# Interface substitutions in a nanobody against a phosphohydrolase-associated domain protein

Target, the phosphohydrolase-associated domain-containing protein of an unclassified *Mesorhizobium*: MPMGRLTKGVFNPDEIEVLSRVFAATSAANETEEQKEHRASRIIANYMAGITDERELIELSRKPLGR

Starting binder, a nanobody numbered sequentially along the chain shown: EVQLVESGGGLVQTGGSLRLSCTASGSPISRYQLGWYRQVPGTQYELVAGIAPYDDIKYEDSVKGRFTISRDNAKNTLYLQMNSLKPEDTGMYYCAGFDTRTLKVSWGQGTQVTVSS

The predicted pose of the binder on its target:
Amino acid sequence: MPMGRLTKGVFNPDEIEVLSRVFAATSAANETEEQKEHRASRIIANYMAGITDERELIELSRKPLGR
Amino acid sequence: EVQLVESGGGLVQTGGSLRLSCTASGSPISRYQLGWYRQVPGTQYELVAGIAPYDDIKYEDSVKGRFTISRDNAKNTLYLQMNSLKPEDTGMYYCAGFDTRTLKVSWGQGTQVTVSS
Repeated sequence: MPMGRLTKGVFNPDEIEVLSRVFAATSAANETEEQKEHRASRIIANYMAGITDERELIELSRKPLGR
Repeated sequence: EVQLVESGGGLVQTGGSLRLSCTASGSPISRYQLGWYRQVPGTQYELVAGIAPYDDIKYEDSVKGRFTISRDNAKNTLYLQMNSLKPEDTGMYYCAGFDTRTLKVSWGQGTQVTVSS
């Protein structure tokens, strides 16, 4: 496992772009700000767990918010 | 939404120093992962230095010990102190803020740094 994933506190430019595109591609109608933040946290969590491919990350992060 | 404006670039001789500033408006910089990025024309952007909201700092290996990133939350300003400059440090330097709550990134317009032999 690359040590960069274990110590990363700052995202690189290519990582920022992927995360931003995934967030845009997984948005749902009528989200509250809290729901947007929860979705962003889910995307980051999946990414940090090793799901770094953009298509796969979109699929895994496209869950409806059930709250 | 945050707006970022860089300043402090210019022409300097090898071994010289420059201090870049990135002034933010519209949102407090304490909310963001902030960074300085550079591009030599025809190449990809690379992270030079970044600082997270709780002061985790990352430097690109080639600038460690020469460059220092810092921020002043009261002035809403991010800084990059560049010492011992080399010709390979030449490039367009951009400030960026990444909001990990919304996964939005904001970029400045860039400031040119040119290091002559």

Every effect on binding reported here was computed, by scoring interfaces in modelled structures, and none was measured.

## Gly50Phe and Leu103Val

Once Gly50Phe and Leu103Val were introduced, the binder was predicted to become a much weaker one, and the parent was retained. Leu103, in CDR3, had been buried against target residues Leu19, Phe23, Ala40, Ile43 and Ile44, while its backbone hydrogen-bonded to Ser20. Gly50, in CDR2, only grazed Val10. The mutant had no reliable pose, so its contacts could not be read. Valine's smaller side chain may have filled the hydrophobic site less well, but the two substitutions were not separated.

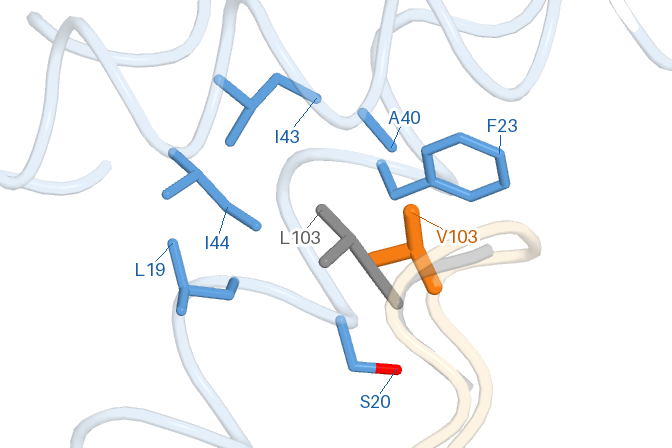
Close-up of Leu103Val laid onto the earlier design's pose, with the old side chain in gray, the new one in orange and target residues Leu19, Ser20, Phe23, Ala40, Ile43 and Ile44 in blue. These views use one predicted model apiece and draw its polar contacts as dashes; a bond that most other predictions lack is treated as absent in the text.

## Tyr54Gly

With Tyr54Gly in place, the target was predicted to be engaged about as well as by the parent, which was kept. This CDR2 position had no steady contact with the target either before or after the change. The result is consistent with a tyrosine side chain that contributed little to the modelled interface.

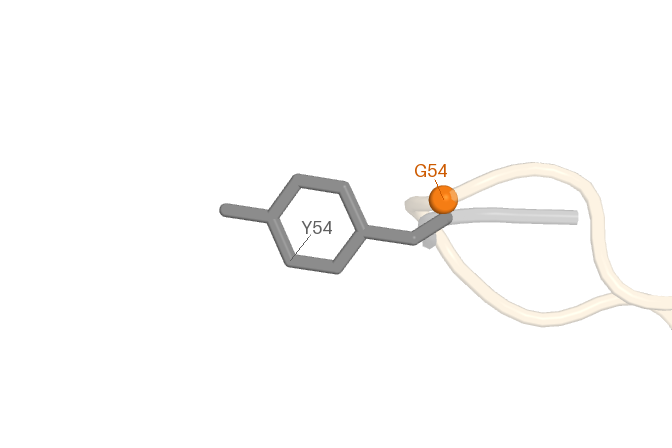
Close-up of Tyr54Gly, where no target residue is near enough to be drawn.

## Ala52Gly and Leu103Ile

The pair Ala52Gly and Leu103Ile was predicted to be neutral for binding, and the parent stayed in place. Ile103 still packed against target residues Leu19, Phe23, Ala40 and Ile44 and added Ser20, although the contact with Ile43 and the backbone hydrogen bond to Ser20 were no longer seen. In CDR2, Ala52 had lightly touched Gly9 and Val10; Gly52 touched only Val10. Isoleucine is as large and nonpolar as leucine, which probably explains why most of the hydrophobic contact survived.

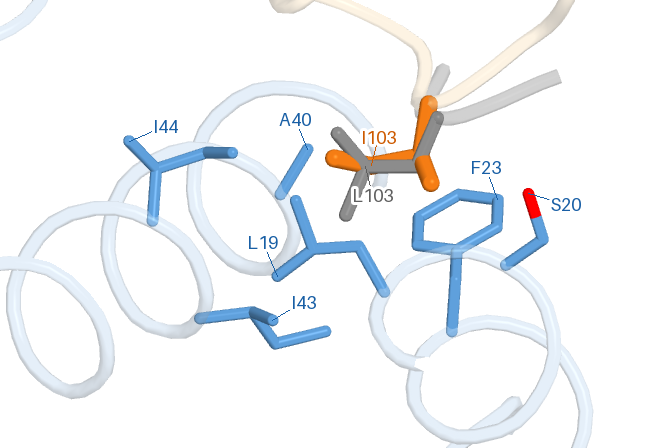
Close-up of Leu103Ile with target residues Leu19, Ser20, Phe23, Ala40, Ile43 and Ile44.

## Ala52Ser and Phe98Trp

Once Ala52Ser and Phe98Trp were introduced, the binder was predicted to become a tighter one, and this mutant became the new parent. Trp98, in CDR3, covered the same target residues as Phe98 had: Phe11, Ile16 and Leu19. Ser52 kept the light touch of Ala52 on Gly9 and Val10. Elsewhere, binder residue Val105 lost its packing on Ile16. These contacts do not explain the gain, nor do they show which substitution produced it.

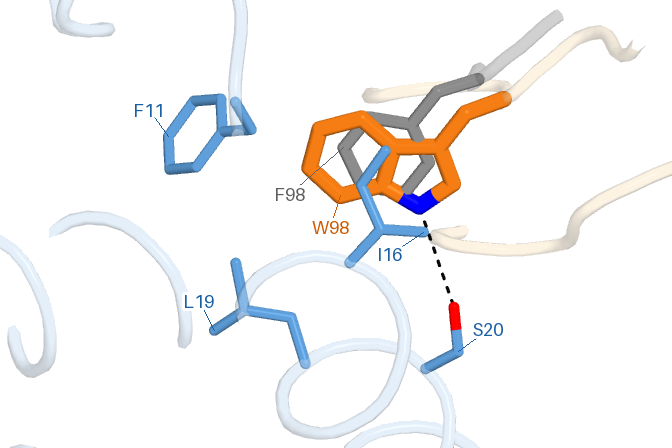
Close-up of Phe98Trp with target residues Phe11, Ile16, Leu19 and Ser20.

## Ser52His and Lys58Ile

With Ser52His and Lys58Ile in place, the target was predicted to be engaged far worse than by the parent, which was retained. Lys58, in CDR2, had packed on target Val10 and hydrogen-bonded to Asn12, whereas Ser52 had only brushed Gly9 and Val10. No dependable pose emerged for the mutant. Isoleucine's side chain cannot form a hydrogen bond, so losing the link to Asn12 may have contributed, but the histidine could equally have been responsible.

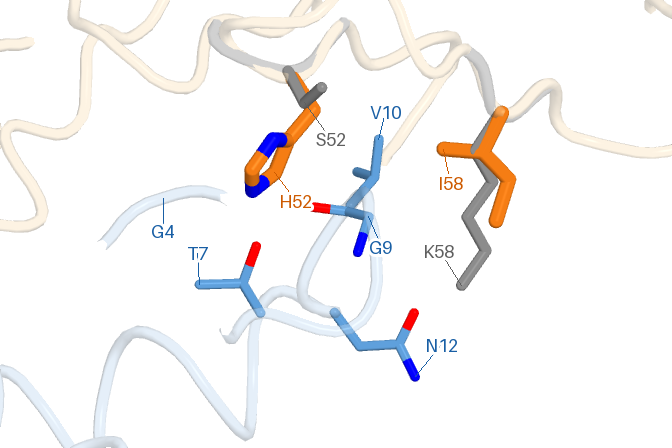
Close-up of Ser52His and Lys58Ile laid onto the earlier design's pose, with target residues Gly4, Thr7, Gly9, Val10 and Asn12.

## Thr102Ile

Thr102Ile was predicted to be favorable for binding, and the mutant was adopted as the parent. Thr102, in CDR3, had made only marginal contact with target residues Phe23 and Ala40. Ile102 packed firmly on Phe23. As the only change made, the substitution can be credited with the gain, and the likely reason is that isoleucine offers the aromatic ring a larger nonpolar surface than threonine does.

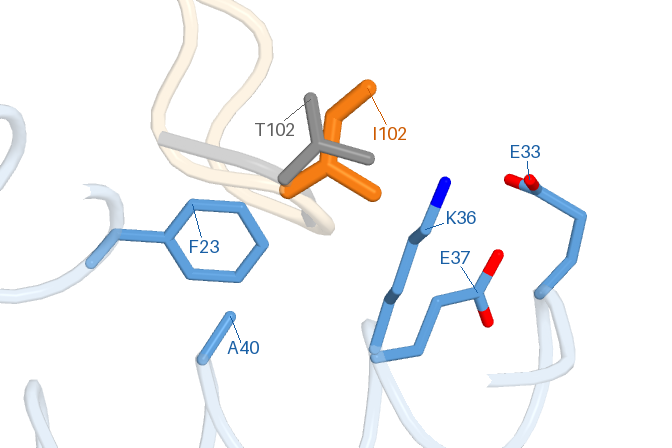
Close-up of Thr102Ile with target residues Phe23, Glu33, Lys36, Glu37 and Ala40.

## Gly50Met and Asp56Phe

Once Gly50Met and Asp56Phe were introduced, the binder was predicted to become neither a tighter nor a weaker one, and the parent was kept. Both CDR2 substitutions enlarged the contact area. Met50 packed on target residues Val10 and Pro13, where Gly50 had barely reached Val10, and Phe56 extended the Gly9 contact of Asp56 to Thr7 and Lys8. Binder Tyr54 also gained packing on Thr7. Against this, binder Lys104 now lay close to target Lys36, and repulsion between the like charges may have offset some of the benefit.

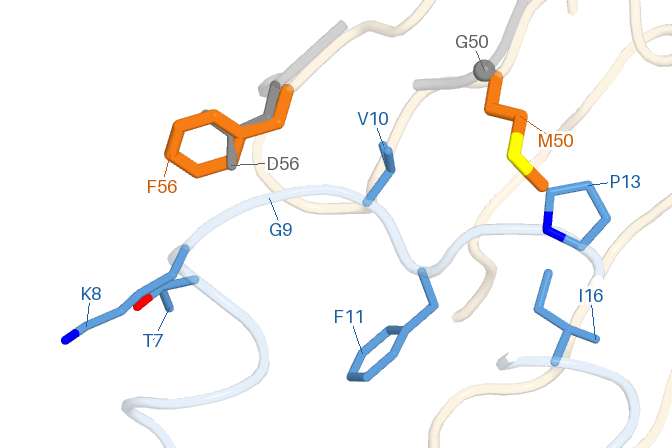
Close-up of Asp56Phe and Gly50Met with target residues Thr7, Lys8, Gly9, Val10, Phe11, Pro13 and Ile16.

## Trp98Val and Ile102Val

With Trp98Val and Ile102Val in place, the target was predicted to be engaged far worse than by the parent, which was retained. Trp98 had packed on target residues Phe11, Ile16 and Leu19 and hydrogen-bonded to Ser20, while Ile102 had packed on Phe23. The mutant's pose was too uncertain to interpret. Valine is smaller than either side chain it replaced and lacks tryptophan's aromatic surface, so poorer hydrophobic coverage is a plausible cause, though the two positions cannot be ranked.

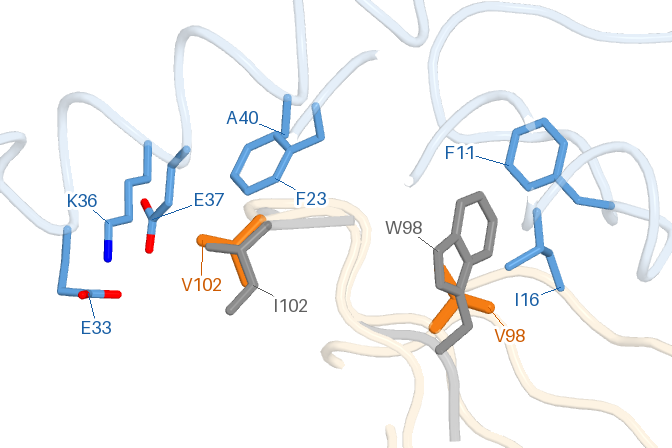
Close-up of Ile102Val and Trp98Val with target residues Phe11, Ile16, Phe23, Glu33, Lys36, Glu37 and Ala40.

## Ile57Leu and Lys104Glu

The pair Ile57Leu and Lys104Glu was predicted to be neutral for binding, and the parent was unchanged. In CDR2, Leu57 kept the faint contact of Ile57 with target Val10. In CDR3, Lys104 had lightly touched Ser20, while Glu104 packed on Phe23. Binder Lys58 also gained a hydrogen bond to Asn12. Reversing the charge at position 104 therefore carried no visible net penalty in this pair, and the added contacts brought no predicted gain.

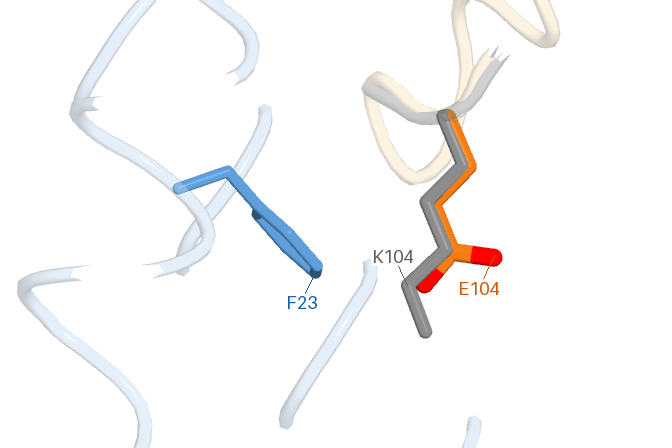
Close-up of Lys104Glu with target residue Phe23.

## Tyr54Gly and Trp98Phe

Once Tyr54Gly and Trp98Phe were introduced, the binder was predicted to become a tighter one, and this mutant replaced the parent. Tyr54 had packed on target Pro2, and Gly54 had no steady contact. Phe98 retained Phe11 and Ile16 but gave up Leu19 and the hydrogen bond to Ser20, while binder Thr100 gained packing on Phe11. The gain came despite a net loss of contacts, which therefore do not explain it. The separate contributions remain unknown.

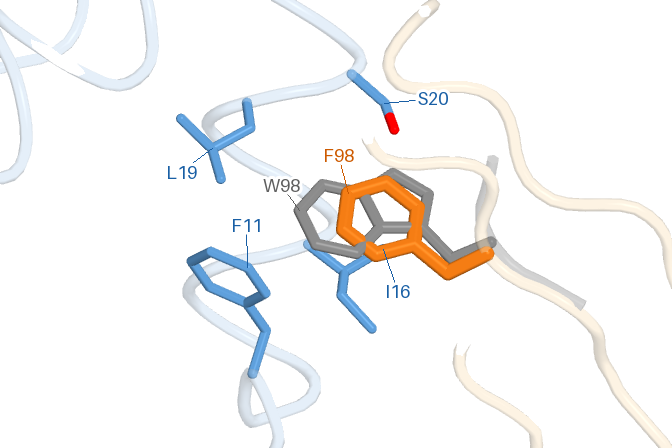
Close-up of Trp98Phe with target residues Phe11, Ile16, Leu19 and Ser20.

## Ile51Leu and Ser52Pro

With Ile51Leu and Ser52Pro in place, the target was predicted to be engaged far worse than by the parent, which was kept. In CDR2, Leu51 preserved the slight contact of Ile51 with target Val10, and Pro52 packed on Val10 more closely than Ser52 had. Binder Tyr45 gained Pro13, Ile102 gained Phe23, and Leu47 exchanged Pro13 for Val10; Gln33 lost its packing on Phe11. So large a decline is not accounted for by these mixed changes.

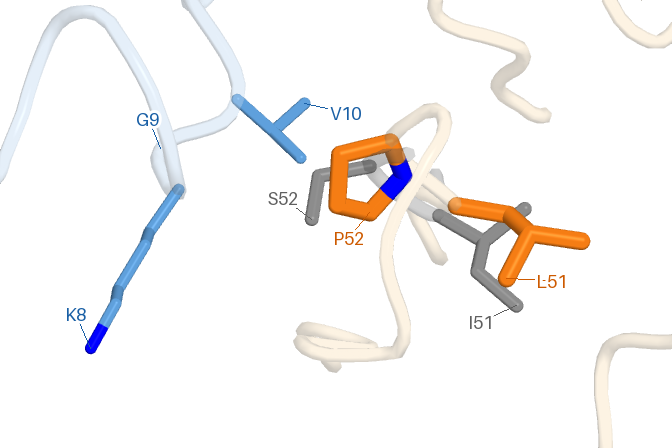
Close-up of Ser52Pro and Ile51Leu with target residues Lys8, Gly9 and Val10.

## Gln33Leu and Leu103Val

The pair Gln33Leu and Leu103Val was predicted to be strongly unfavorable for binding, and the parent was retained. Gln33, in CDR1, had packed on target residues Val10 and Phe11, and its side chain had hydrogen-bonded to the backbone of Phe11. Leu103 had occupied its usual hydrophobic site. The mutant gave no trustworthy pose. Leucine at 33 cannot replace the side-chain hydrogen bond, a likely cost, but the smaller valine at 103 may have mattered as well.

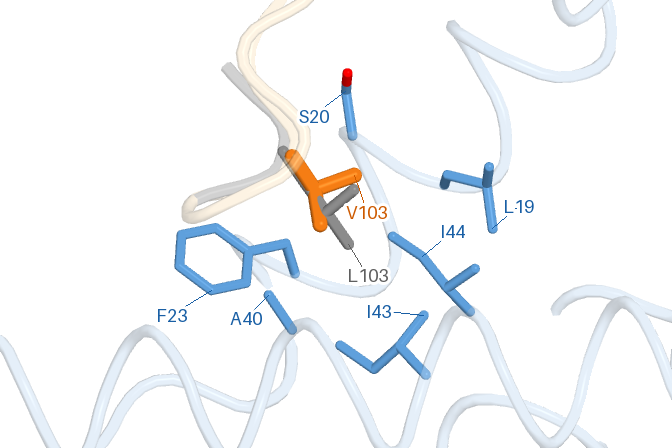
Close-up of Leu103Val with target residues Leu19, Ser20, Phe23, Ala40, Ile43 and Ile44.

## Gln33Val

Once Gln33Val was introduced, the binder was predicted to become a weaker one, and the parent stayed. Val33 packed on target residues Gly9 and Val10 but lost both the packing on Phe11 and the side-chain hydrogen bond to its backbone. Binder Tyr37 picked up a hydrogen bond to that backbone, Ile102 gained Phe23, and Val105 gained Ile16, while Leu47 lost Pro13 and Thr100 lost Phe11. The nonpolar valine probably could not make up for glutamine's polar group.

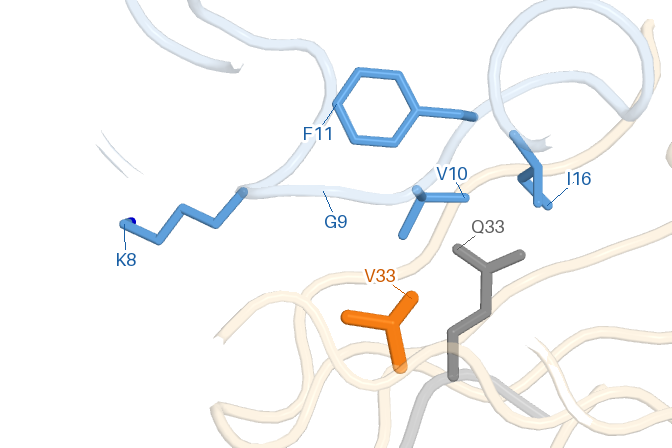
Close-up of Gln33Val with target residues Lys8, Gly9, Val10, Phe11 and Ile16.

## Gln33Ser and Gly50Val

With Gln33Ser and Gly50Val in place, the target was predicted to be engaged far worse than by the parent, which was retained. Ser33 packed on target Gly9 and hydrogen-bonded to its backbone, giving up Val10 and Phe11. Val50 packed on Val10. Binder Ile102, Val105 and Trp107 gained contacts with Phe23, Ile16 and Glu17, respectively. Serine is polar but shorter than glutamine, which may be why the link to Phe11 was lost; the share due to Val50 is unknown.

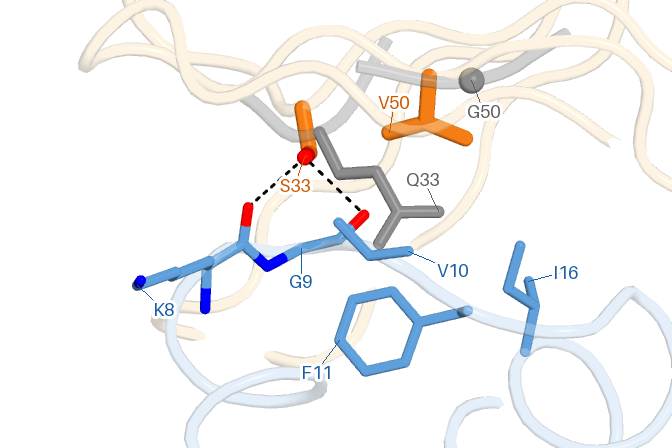
Close-up of Gln33Ser and Gly50Val with target residues Lys8, Gly9, Val10, Phe11 and Ile16.

## Gly50Asn and Leu103Trp

The pair Gly50Asn and Leu103Trp was predicted to be strongly unfavorable for binding, and the parent was kept. Leu103 had again been packed among target residues Leu19, Phe23, Ala40, Ile43 and Ile44, and Gly50 had only grazed Val10. No confident arrangement was predicted for the mutant. Tryptophan may simply be too bulky for the space leucine filled, but a contribution from Asn50 cannot be excluded.

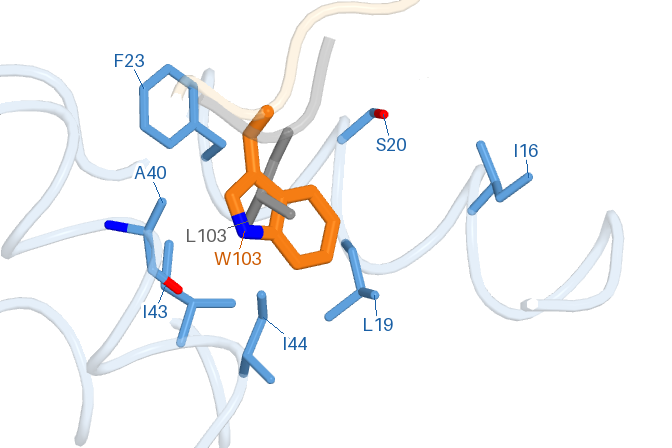
Close-up of Leu103Trp laid onto the earlier design's pose, with target residues Ile16, Leu19, Ser20, Phe23, Ala40, Ile43 and Ile44.

## Phe98Ser

Once Phe98Ser was introduced, the binder was predicted to become a much weaker one, and the parent was retained. Phe98 had packed on target residues Phe11 and Ile16, and the mutant had no reliable pose. With no other change present, the loss belongs to this position. Serine is small and polar, so it probably could not supply the aromatic, nonpolar surface that phenylalanine had placed there.

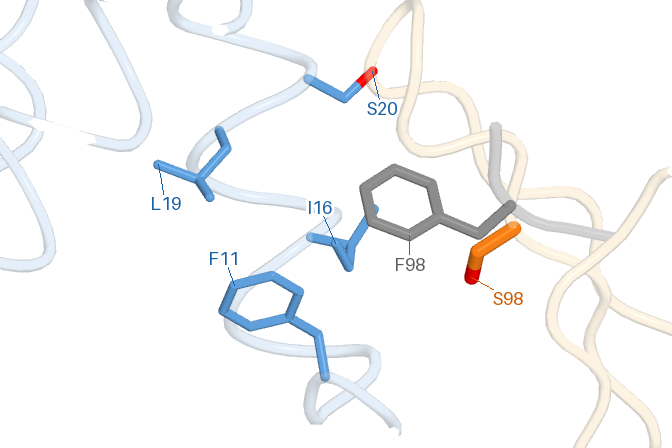
Close-up of Phe98Ser with target residues Phe11, Ile16, Leu19 and Ser20.

## Lys58Ile

With Lys58Ile in place, the target was predicted to be engaged worse than by the parent, which was kept. Lys58 and Ile58 both packed on target Val10, and the parent showed no hydrogen bond to Asn12 for the substitution to remove. The listed contacts thus leave the decline unexplained. The loss of lysine's positive charge is one possible reason.

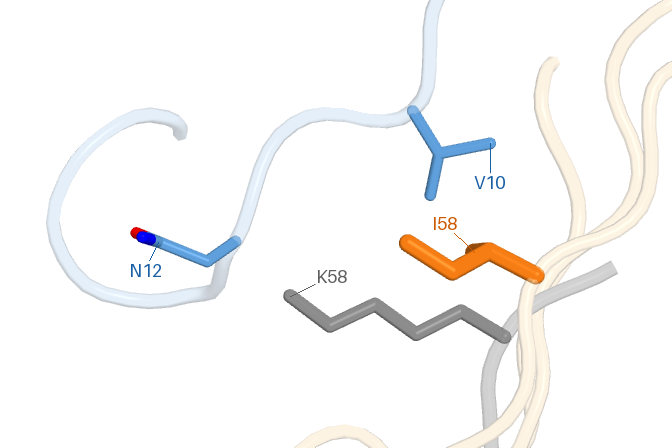
Close-up of Lys58Ile with target residues Val10 and Asn12.

## Gly50Val and Ile51Leu

The pair Gly50Val and Ile51Leu was predicted to be strongly unfavorable for binding, and the parent was unchanged. Val50 packed on target Val10, which Gly50 had barely touched, whereas Leu51 lost the slight contact Ile51 had made with the same residue. One stronger nonpolar contact evidently did not help, and the contacts do not explain the size of the decline.

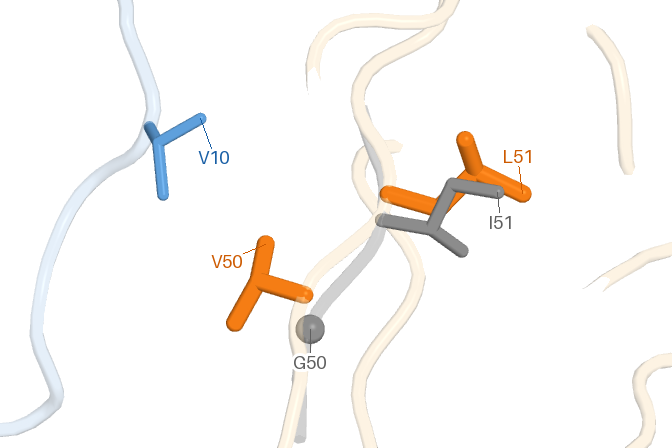
Close-up of Gly50Val and Ile51Leu with target residue Val10.

## Ser52Leu and Asp56Asn

Once Ser52Leu and Asp56Asn were introduced, the binder was predicted to become a much weaker one, and the parent was retained. Leu52 packed on target residues Lys8, Gly9 and Val10, well beyond the light touch of Ser52. Asn56 lost the Gly9 packing of Asp56 and only skimmed Lys8, while binder Val105 gained Ile16. The contacts offer no clear reason for so large a loss.

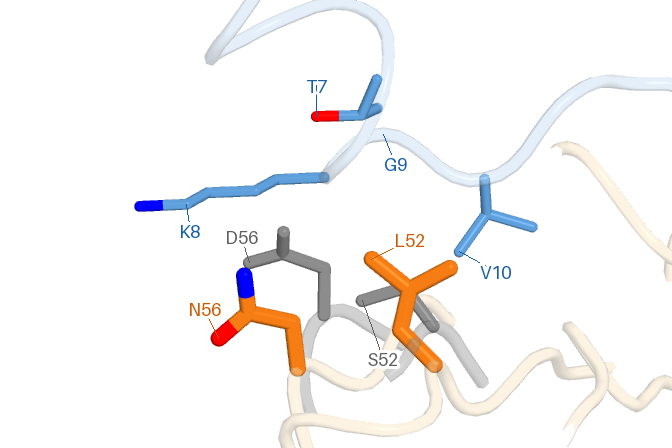
Close-up of Ser52Leu and Asp56Asn with target residues Thr7, Lys8, Gly9 and Val10.

## Best predicted binder

The best design was the parent established by Tyr54Gly and Trp98Phe. It differed from the starting nanobody by Ala52Ser, Tyr54Gly and Thr102Ile, since position 98 had returned to phenylalanine. It was predicted to bind much better than the start, with moderate confidence in its interface.

Best design: EVQLVESGGGLVQTGGSLRLSCTASGSPISRYQLGWYRQVPGTQYELVAGISPGDDIKYEDSVKGRFTISRDNAKNTLYLQMNSLKPEDTGMYYCAGFDTRILKVSWGQGTQVTVSS

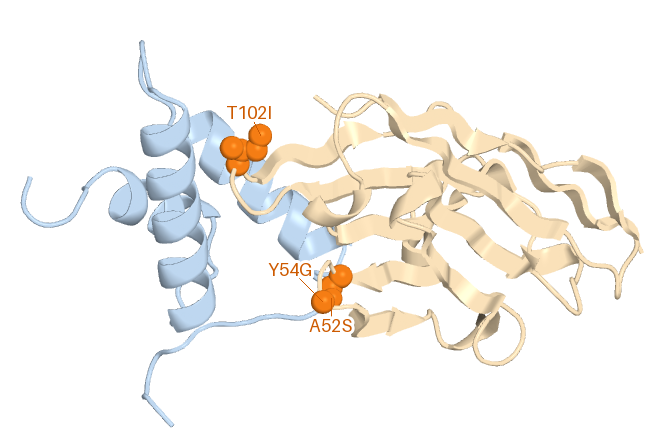
The whole final complex, with the target in pale blue, the binder in pale orange and the side chains that differ from the start as orange spheres.

## What this target favors in a binder

The predictions favor a nonpolar CDR3 anchored by Leu103, set among target residues Leu19, Phe23, Ala40, Ile43 and Ile44. Isoleucine was tolerated there alongside Ala52Gly, whereas valine and tryptophan appeared only in pairs that failed. Position 98 calls for an aromatic side chain against Phe11 and Ile16: phenylalanine and tryptophan both served, and serine alone was very damaging. Isoleucine at 102 was favored over threonine, although its packing on Phe23 was not a steady feature of the final model.

In CDR1, Gln33 suits the exposed backbone of Phe11. Valine alone weakened predicted binding, and leucine and serine did no better in their pairs. Lys58 is also worth keeping, although its contacts only partly show why.

The rest of CDR2 rewarded restraint. Glycine was acceptable at 54. At 50, phenylalanine, valine and asparagine all occurred in failing pairs, but methionine was tolerated beside Asp56Phe, so size alone is not the rule. Serine at 52 belongs to the best design, while histidine, proline and leucine came with large losses in pairs. Extra contact with Val10 or Gly9 was no guarantee of improvement. Arg101, which packs on the oppositely charged Glu37, was never varied, so its importance remains untested.